# Editing a minibinder against a Pseudoalteromonas helix-turn-helix protein

The surface this binder covers is a patch of short helices and connecting loops on a helix-turn-helix domain containing protein from Pseudoalteromonas. Hydrophobic side chains lie there among polar and charged ones, and the 70-residue minibinder rests its first two helices across them.

Target sequence: MQKDSKEVFETIRVLYGFKNLTELSIYFEKNGNWAAQMAKKGSIPFPQCVQASIEKKVSMDWLLFSESKPVFDRKALINEVKEGLYESHELGILPELNEDRLVTTSAIIVKRIEKMQH

Starting binder: SAEDILRTIRELARYAKRQVPSEEDARDILKTFRSAAKRVGDGDERRRVEAAIRRLEALFKRLIEEAKRQ

Here is the predicted structure of the unmutated complex.
């Protein structure tokens, strides 16, 4: 889903470590109010995203779009994986696993998923 | 670096085909790429980047004109 202007500016601010939008504006050689005014108008700073993509080695998609990544807490994700393993057993796909092994296996899988997230 | 610039150009080319940039944004984007190209020290790499920028500019012009005719 495409980010709105405020989200794009916040992404850039955090990426560069700026304290506020004024510092961001000055870095990009604009007046100190530029970023706030752009965000208020809903304007996307495409040229500054290009510069950020080059300088910080991030993709334009990461800057401009909210990936539709489910934001799960760790416990909820482990439980969902565990339930999937139960279902696989009921369908005859996997042999029965005891509860301790199901929980441990689910945690290992979630740990691998978390490594994908930077 | 030249490779970072070329990657970003390819991303912008794909994005522009889905959502045509305004004339103002296209102008500003190209200016940003040209400024970045000046910082490429190697002459052969800089020429590659500049050629890619020219191709992107032609693409932007074509897409913007097509959008106006529709």
């Amino acid at each position: 889903m495409q980010k709105d202007s405020k989200e794009v500016f916040e992404t850039i601010r955090v990426l560069y470590g700026f304290k506020n939008l004024t510092e961001l504006s000055i870095y990009f050689e604009k007046n100190g109010n530029w970023a706030a005014q752009m965000a208020k108008k809903g304007s996307i700073p495409f040229p500054q995203c290009v510069q950020a993509s080059i300088e910080k080695k991030v993709s334009m998609d990461w800057l401009l779009f909210s990936e539709s990544k489910p934001v799960f807490d760790r416990k909820a994700l482990i439980n969902e994986v565990k339930e999937g393993l139960y279902e696989s057993h009921e369908l005859g796909i996997l042999p029965e696993l005891n509860e301790d092994r199901l929980v441990t296996t689910s945690a290992i899988i979630v740990k691998r998923i978390e490594k994908m997230q930077h | 670096s030249a490779e970072d610039i070329l990657r970003t150009i390819r991303e912008l080319a794909r994005y522009a085909k889905r959502q045509v940039p305004s004339e103002e944004d296209a102008r500003d984007i190209l200016k940003t790429f040209r400024s970045a190209a000046k910082r490429v020290g190697d002459g052969d790499e800089r020429r590659r980047v500049e050629a890619a920028i020219r191709r992107l500019e032609a693409l932007f012009k074509r897409l913007i004109e097509e959008a106006k005719r529709q």

All structures and binding outcomes here come from computation, and none has been measured. Each candidate is built on the working design, the best so far, and compared with it. Edits always apply to the binder.

## D28I and T32S

On the binder's second helix, Asp28 rests against the target's Pro47, and Thr32 against its Val50 and Gln51. What happens when they become isoleucine and serine?

The candidate is far less likely to bind, by the model, and is dropped. No reliable pose emerges, so there are no new contacts to inspect. Losing a charge at 28 or a methyl group at 32 could each matter, but the pair cannot be separated.

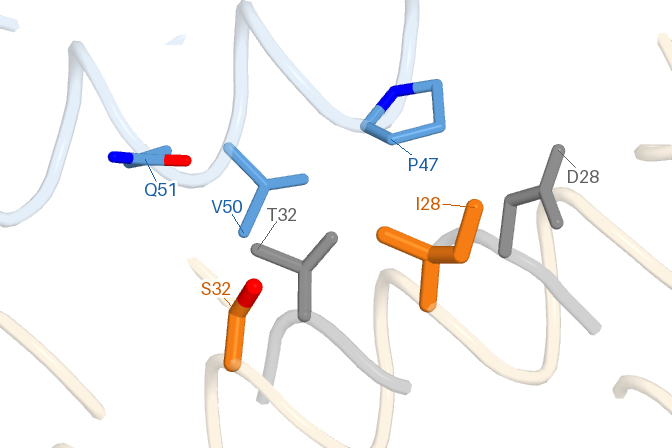
D28I and T32S near Pro47, Val50 and Gln51, with old side chains in gray, new ones in orange and target residues in blue. The close-ups each come from a single predicted structure, whose polar contacts are dashed; the discussion ignores those that don't recur across predictions.

## S1T and F33H

The binder's Ser1 has no stable contact, while Phe33, on the second helix, lies against the target's Val50 and Ile54. How do threonine and histidine fare in their places?

The pair is predicted to be neutral and is not kept. Thr1 stays free, and His33 touches Val50 but not Ile54. The binder's Thr8 also loses its contact with Val50 and its hydrogen bond to Ser53. These losses leave the unchanged outcome unexplained.

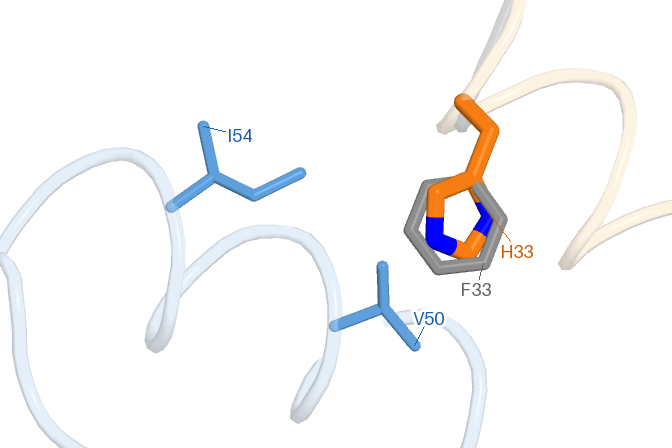
F33H beside the target's Val50 and Ile54, with the old binder overlaid on the new pose.

## E11R

Glu11, on the binder's first helix, touches the target's Ser59 and Met60 and hydrogen-bonds to the Met60 backbone. What does reversing its charge do?

The edit is predicted to be strongly deleterious and is discarded. The model finds no convincing pose. Arginine is longer than glutamate and cannot accept a hydrogen bond with its side chain, so it may fit poorly against this stretch of backbone.

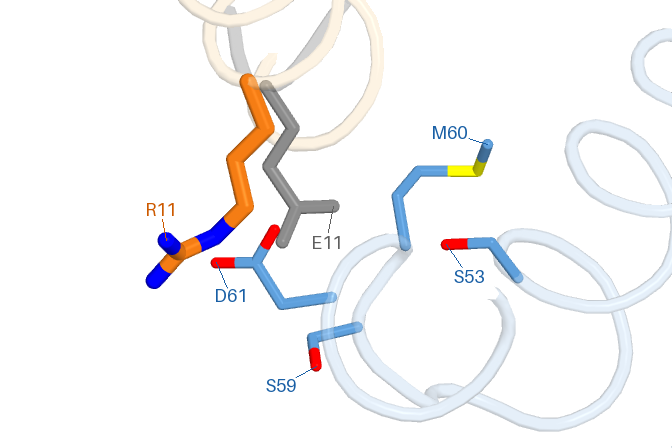
E11R overlaid on the earlier pose, near the target's Ser53, Ser59, Met60 and Asp61.

## L12M

Leu12 sits on the binder's first helix, against the target's Val50 and Met60. How does methionine compare?

It comes out ahead in the prediction, and L12M enters the working design. Met12 touches Val50 but here loses Met60, so added contacts do not explain the gain. Perhaps an unbranched, flexible chain settles more easily into this hydrophobic spot.

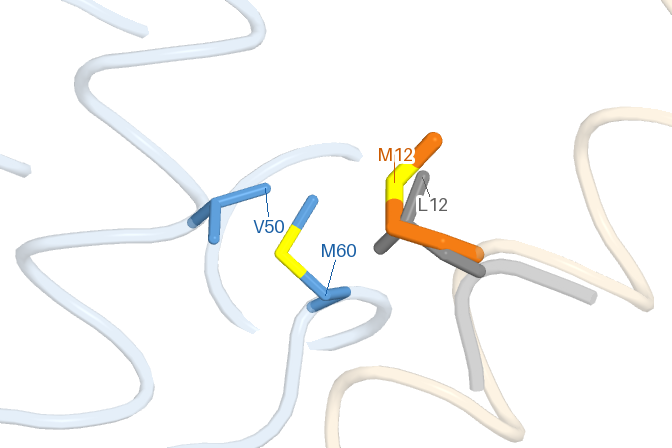
L12M with the target's Val50 and Met60.

## R14D and D28H

The binder's Arg14, on the first helix, forms a salt bridge with the target's Asp61, and Asp28 touches Pro47. What follows from aspartate at 14 and histidine at 28?

This candidate underperforms badly in silico and is set aside. His28 still touches Pro47, but Asp14 has no lasting partner. Replacing a salt bridge with a like charge is a plausible cost, although losing the acid at 28 may also contribute.

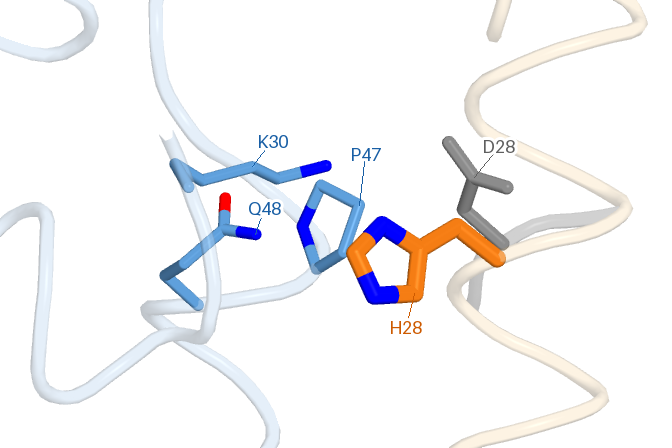
D28H near the target's Lys30, Pro47 and Gln48.

## R7M

From the binder's first helix, Arg7 hydrogen-bonds to the target's Ser53 and to the backbones of Ser53 and Val58. What if it becomes methionine?

The candidate is less likely to bind, by the model, so arginine stays. Met7 cannot donate those bonds and finds no stable contact. Their loss need not be the whole cause, since a long hydrophobic chain may itself be ill suited to this polar edge.

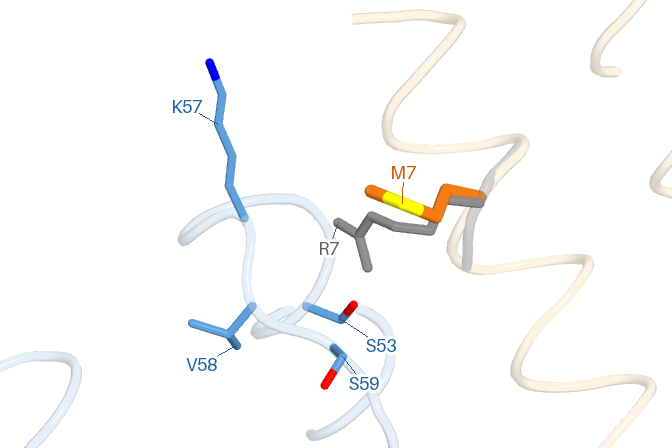
R7M beside the target's Ser53, Lys57, Val58 and Ser59.

## D4E and R7N

Asp4, early in the binder's first helix, forms a salt bridge with the target's Lys57, while Arg7 bonds to Ser53 and Val58. How do glutamate and asparagine perform there?

Together they come out behind in the prediction and are not adopted. Glu4 touches Lys57 without a salt bridge, and Asn7 has no consistent contact. The binder's Ile5 leaves Ile54, its Tyr15 trades Gln2 and Phe46 for Asp61, and its Asp25 meets Pro47. With so much shifting, the cause is uncertain.

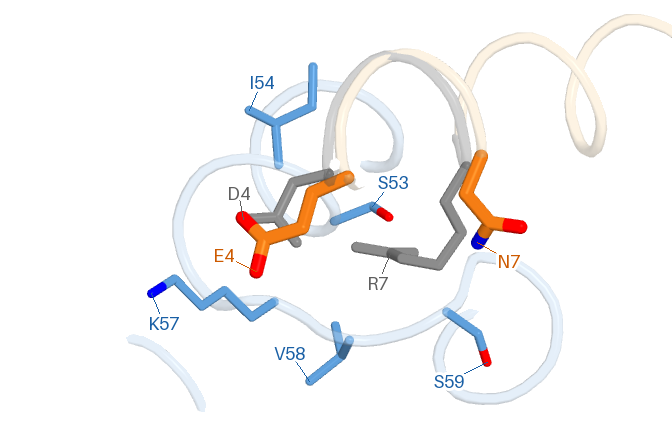
D4E and R7N near the target's Ser53, Ile54, Lys57, Val58 and Ser59.

## T32I

The binder's Thr32 lies against the target's Val50 and Gln51. What is the effect of isoleucine, which is similarly branched but larger and nonpolar?

The candidate outperforms the working design in silico and replaces it. Ile32 touches Pro47 and Gln51, and its extra hydrocarbon may suit the proline ring. Other contacts move too: the binder's Tyr15 gains Met60 and Asp61 while losing Gln2 and Phe46, its Asp25 reaches Pro47, and its Ile29 leaves Phe46. Some of the benefit may come from this reseating.

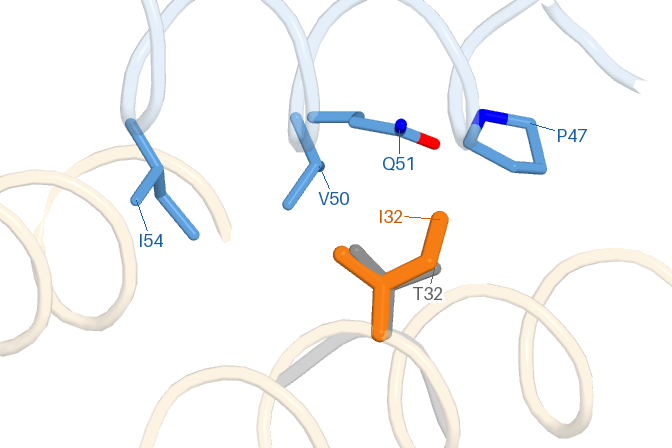
T32I with the target's Pro47, Val50, Gln51 and Ile54, the old binder overlaid on the new pose.

## R7T

The binder's Arg7 still hydrogen-bonds to the target's Ser53 and Val58. How does threonine do in its place?

The edit is predicted to be neutral and is not carried forward. Thr7 makes no regular contact, which suggests that arginine's bonds are dispensable in this design. Contacts alone do not explain why methionine fared worse, though it was tried before T32I.

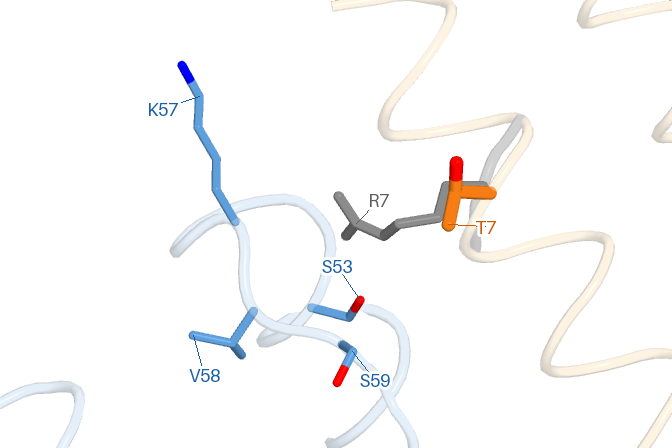
R7T beside the target's Ser53, Lys57, Val58 and Ser59.

## Q19T

Gln19, in the loop after the binder's first helix, touches the target's Phe46. Does shortening it to threonine matter?

The candidate comes out about level in the prediction, and glutamine remains. Thr19 no longer holds against Phe46, so this peripheral contact probably contributes little.

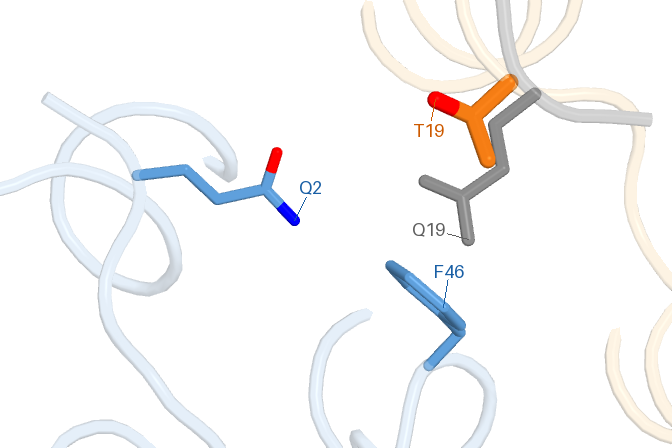
Q19T near the target's Gln2 and Phe46.

## E11T

The binder's Glu11 touches the target's Ser59 and Met60 and bonds to the Met60 backbone, but also sits near the like charge of Asp61. What does threonine change?

The candidate is about as likely to bind, by the model, and is not kept. Thr11 touches only Met60, and the binder's Arg7 loses its bonds to the Ser53 side chain and Val58 backbone. Relief from charge repulsion may offset the lost hydrogen bonds.

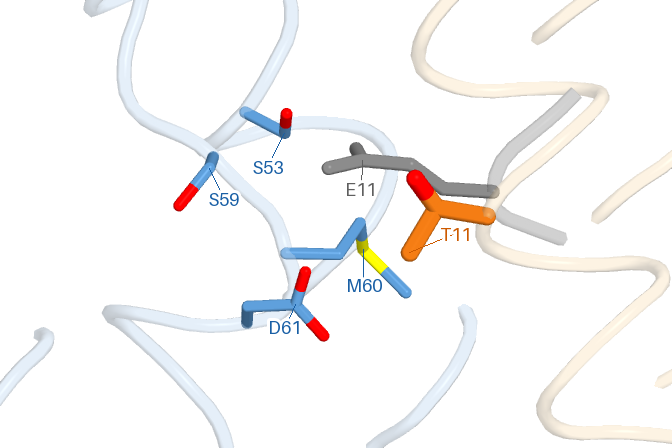
E11T near the target's Ser53, Ser59, Met60 and Asp61.

## A13L and K17R

Neither Ala13 nor Lys17, on the binder's first helix, has a stable target contact. What comes of leucine and arginine there?

The pair performs about the same in silico, and the working design stands. Leu13 grazes the target's Leu91 and Arg17 forms a salt bridge with Glu87, while the binder's Ala36 loses Ile54. A salt bridge outside the main patch may add little, or the gains and loss may cancel.

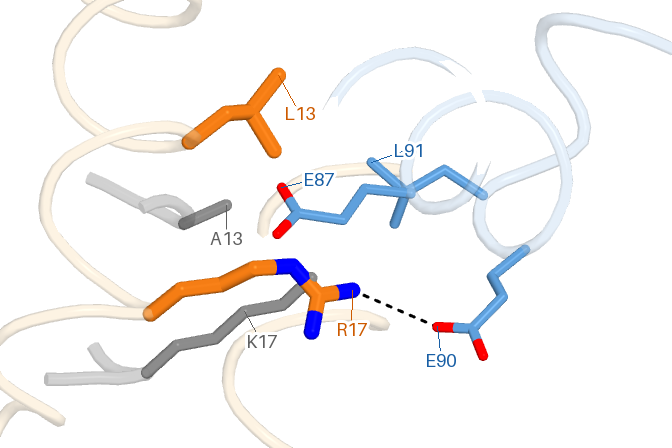
A13L and K17R near the target's Glu87, Glu90 and Leu91.

## Y15H and D28E

On the binder's first helix, Tyr15 lies against the target's Met60, Leu64 and Phe65 and hydrogen-bonds to both the side chain and backbone of Asp61. Asp28 touches Pro47. How do histidine and glutamate compare?

The pair is predicted to be beneficial, and both edits join the working design. His15 retains tyrosine's contacts except the backbone bond. Glu28 keeps Pro47 and adds a salt bridge with the target's Lys30 and a hydrogen bond to Gln48. The longer acid's reach is an appealing explanation, but neither edit is tested alone.

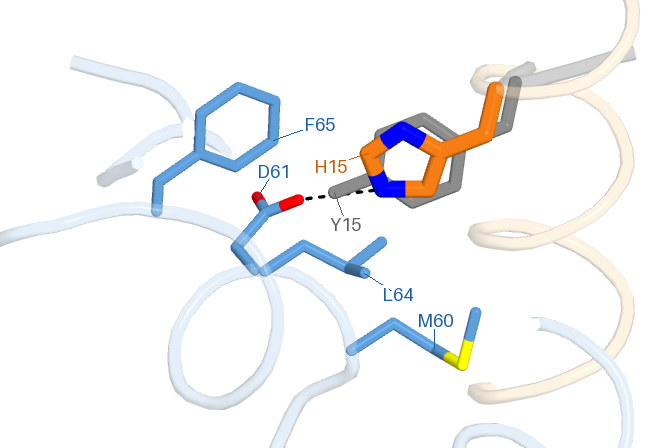
Y15H with the target's Met60, Asp61, Leu64 and Phe65.

## D25V

Asp25, on the binder's second helix, touches the target's Pro47. What happens with valine there?

The candidate underperforms in silico and is dropped. Val25 also touches Pro47, so the contacts offer no explanation. Aspartate often stabilizes the start of a helix, whereas valine has a modest helix propensity, so the cost may lie within the binder.

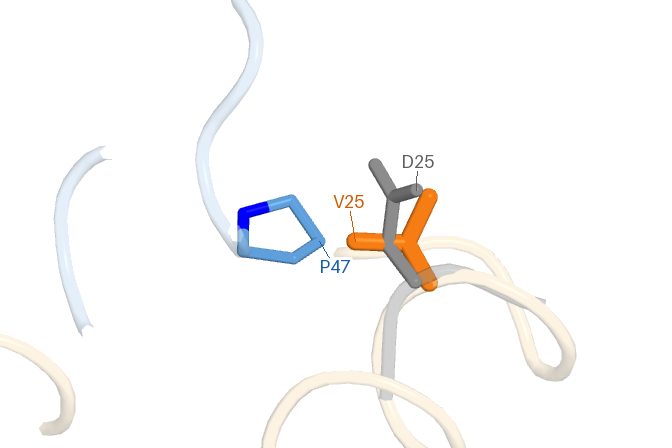
D25V beside the target's Pro47, with the old binder overlaid on the new pose.

## S1P and R7V

The binder's Ser1 is free, and Arg7 bonds to the target's Ser53 and Val58. What do proline and valine do in these positions?

The edits are predicted to be neutral together and are left out. Neither new residue holds a target contact. As with threonine, a short, branched side chain at 7 appears tolerable without arginine's bonds.

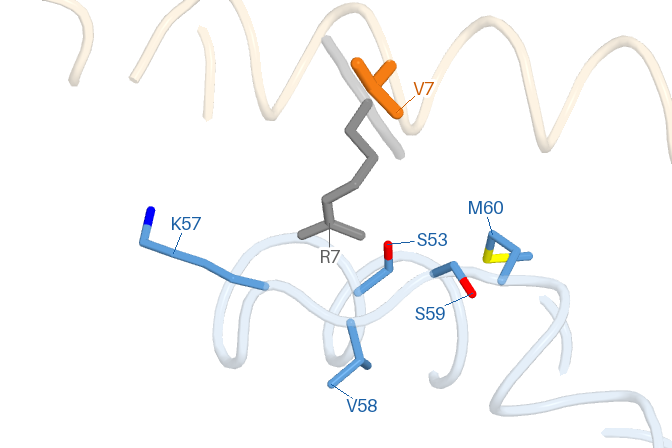
R7V near the target's Ser53, Lys57, Val58, Ser59 and Met60.

## D4E

The binder's Asp4 pairs with the target's Lys57. What does glutamate do on its own?

The candidate comes out roughly even in the prediction, so aspartate stays. Glu4 rests against Lys57 without a salt bridge, suggesting that the bridge is not essential. This also points toward R7N as the liability in the earlier pair, though the design has since changed.

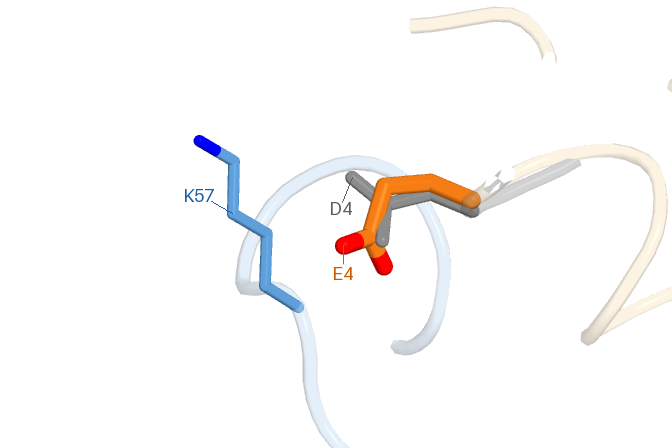
D4E beside the target's Lys57.

## R14Y and D25F

The binder's Arg14 forms a salt bridge with the target's Asp61, and Asp25 touches Pro47. How does an aromatic ring at each position fare?

The candidate is much less likely to bind, by the model, and is discarded. Tyr14 loses the bridge and only brushes Glu87. Phe25 touches Phe46 and Pro47, and the binder's Glu11 is no longer close to Asp61. Both candidates lacking Arg14 fall far behind, which implicates the salt bridge, but each carries a second edit.

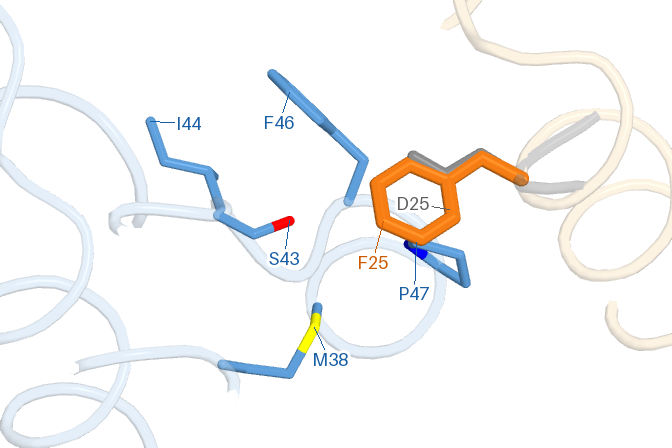
D25F near the target's Met38, Ser43, Ile44, Phe46 and Pro47, with the old binder overlaid on the new pose.

## E11Q and D25F

The binder's Glu11 touches the target's Ser59 and bonds to the Met60 backbone, close to Asp61, while Asp25 touches Pro47. What results from glutamine at 11 with phenylalanine at 25?

The pair is predicted to be deleterious and is not kept. Gln11 retains the Met60 contact and backbone bond without the charge, and Phe25 again reaches Phe46 and Pro47. Given the valine result, replacing Asp25 is the likelier cost.

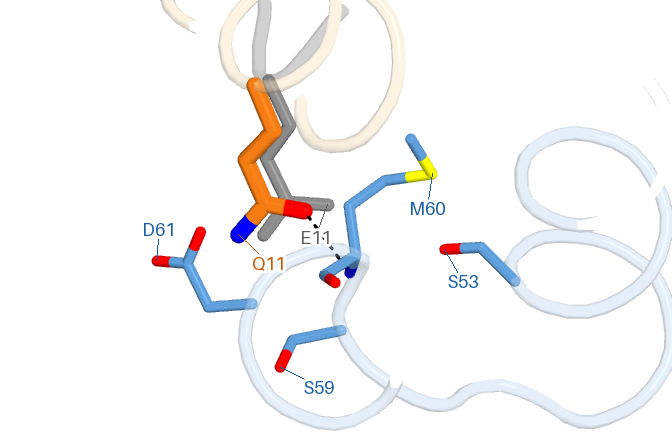
E11Q among the target's Ser53, Ser59, Met60 and Asp61.

## D4I and E11Q

The binder's Asp4 forms a salt bridge with the target's Lys57, and Glu11 lies against Ser59 and Met60, near Asp61. What happens with isoleucine at 4 and glutamine at 11?

The candidate comes out ahead in the prediction and becomes the working design. Ile4 rests against Lys57, perhaps along its hydrocarbon stem. Gln11 keeps the Met60 contact and backbone bond and adds a hydrogen bond to Ser59, while the binder's Arg7 loses its bonds to Ser53. Removing repulsion from Asp61 while preserving hydrogen bonding plausibly helps, but the credit cannot be divided between the edits.

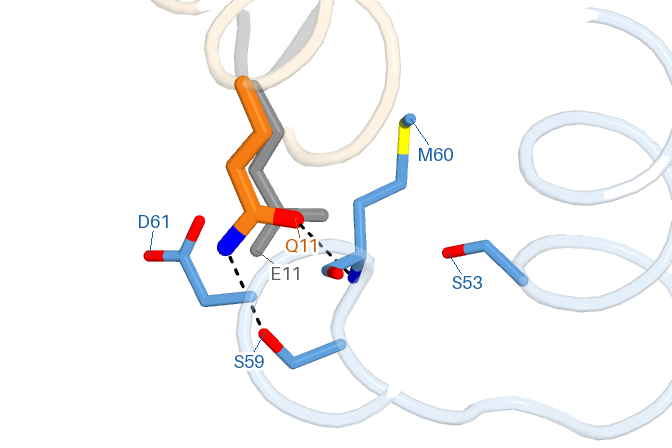
E11Q with the target's Ser53, Ser59, Met60 and Asp61.

## The resulting design

The best design carries D4I, E11Q, L12M, Y15H, D28E and T32I. By the model, it is far more likely to bind than the starting design, and its interface is predicted with confidence.

Final binder: SAEIILRTIRQMARHAKRQVPSEEDAREILKIFRSAAKRVGDGDERRRVEAAIRRLEALFKRLIEEAKRQ

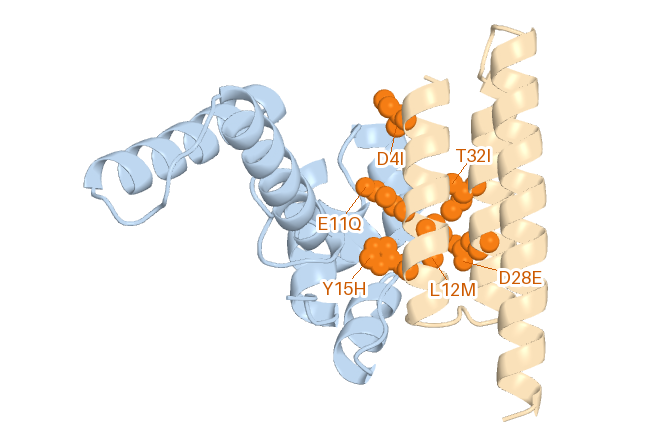
The whole final complex, with the target in pale blue, the binder in pale orange and side chains that differ from the start as orange spheres.

## What does this target want from a binder?

The predictions favor nonpolar cover over the target's Phe46, Pro47, Val50, Ile54 and Met60, supplied by the binder's Thr8, Met12, Ile29, Ile32, Phe33 and Ala36. Methionine at 12 and isoleucine at 32 have the clearest support, since each helps as a lone edit. Thr8, which also bonds to the target's Ser53, is never varied.

Around that core, they favor matched polar partners on the binder: Arg14 and His15 for the target's Asp61, an uncharged Gln11 for Ser59 and the Met60 backbone, and Glu28 for Lys30 and Gln48. His15 also covers Leu64 and Phe65, and Ile4 can lie against Lys57 without a charge. The evidence for these choices comes from paired edits.

The predictions argue against arginine at binder position 11, methionine at 7 and hydrophobic replacements for Asp25. With less certainty, they also disfavor asparagine at 7, giving up Arg14 and removing the acid at 28. Peripheral contacts from positions 13, 17 and 19 appear to matter little.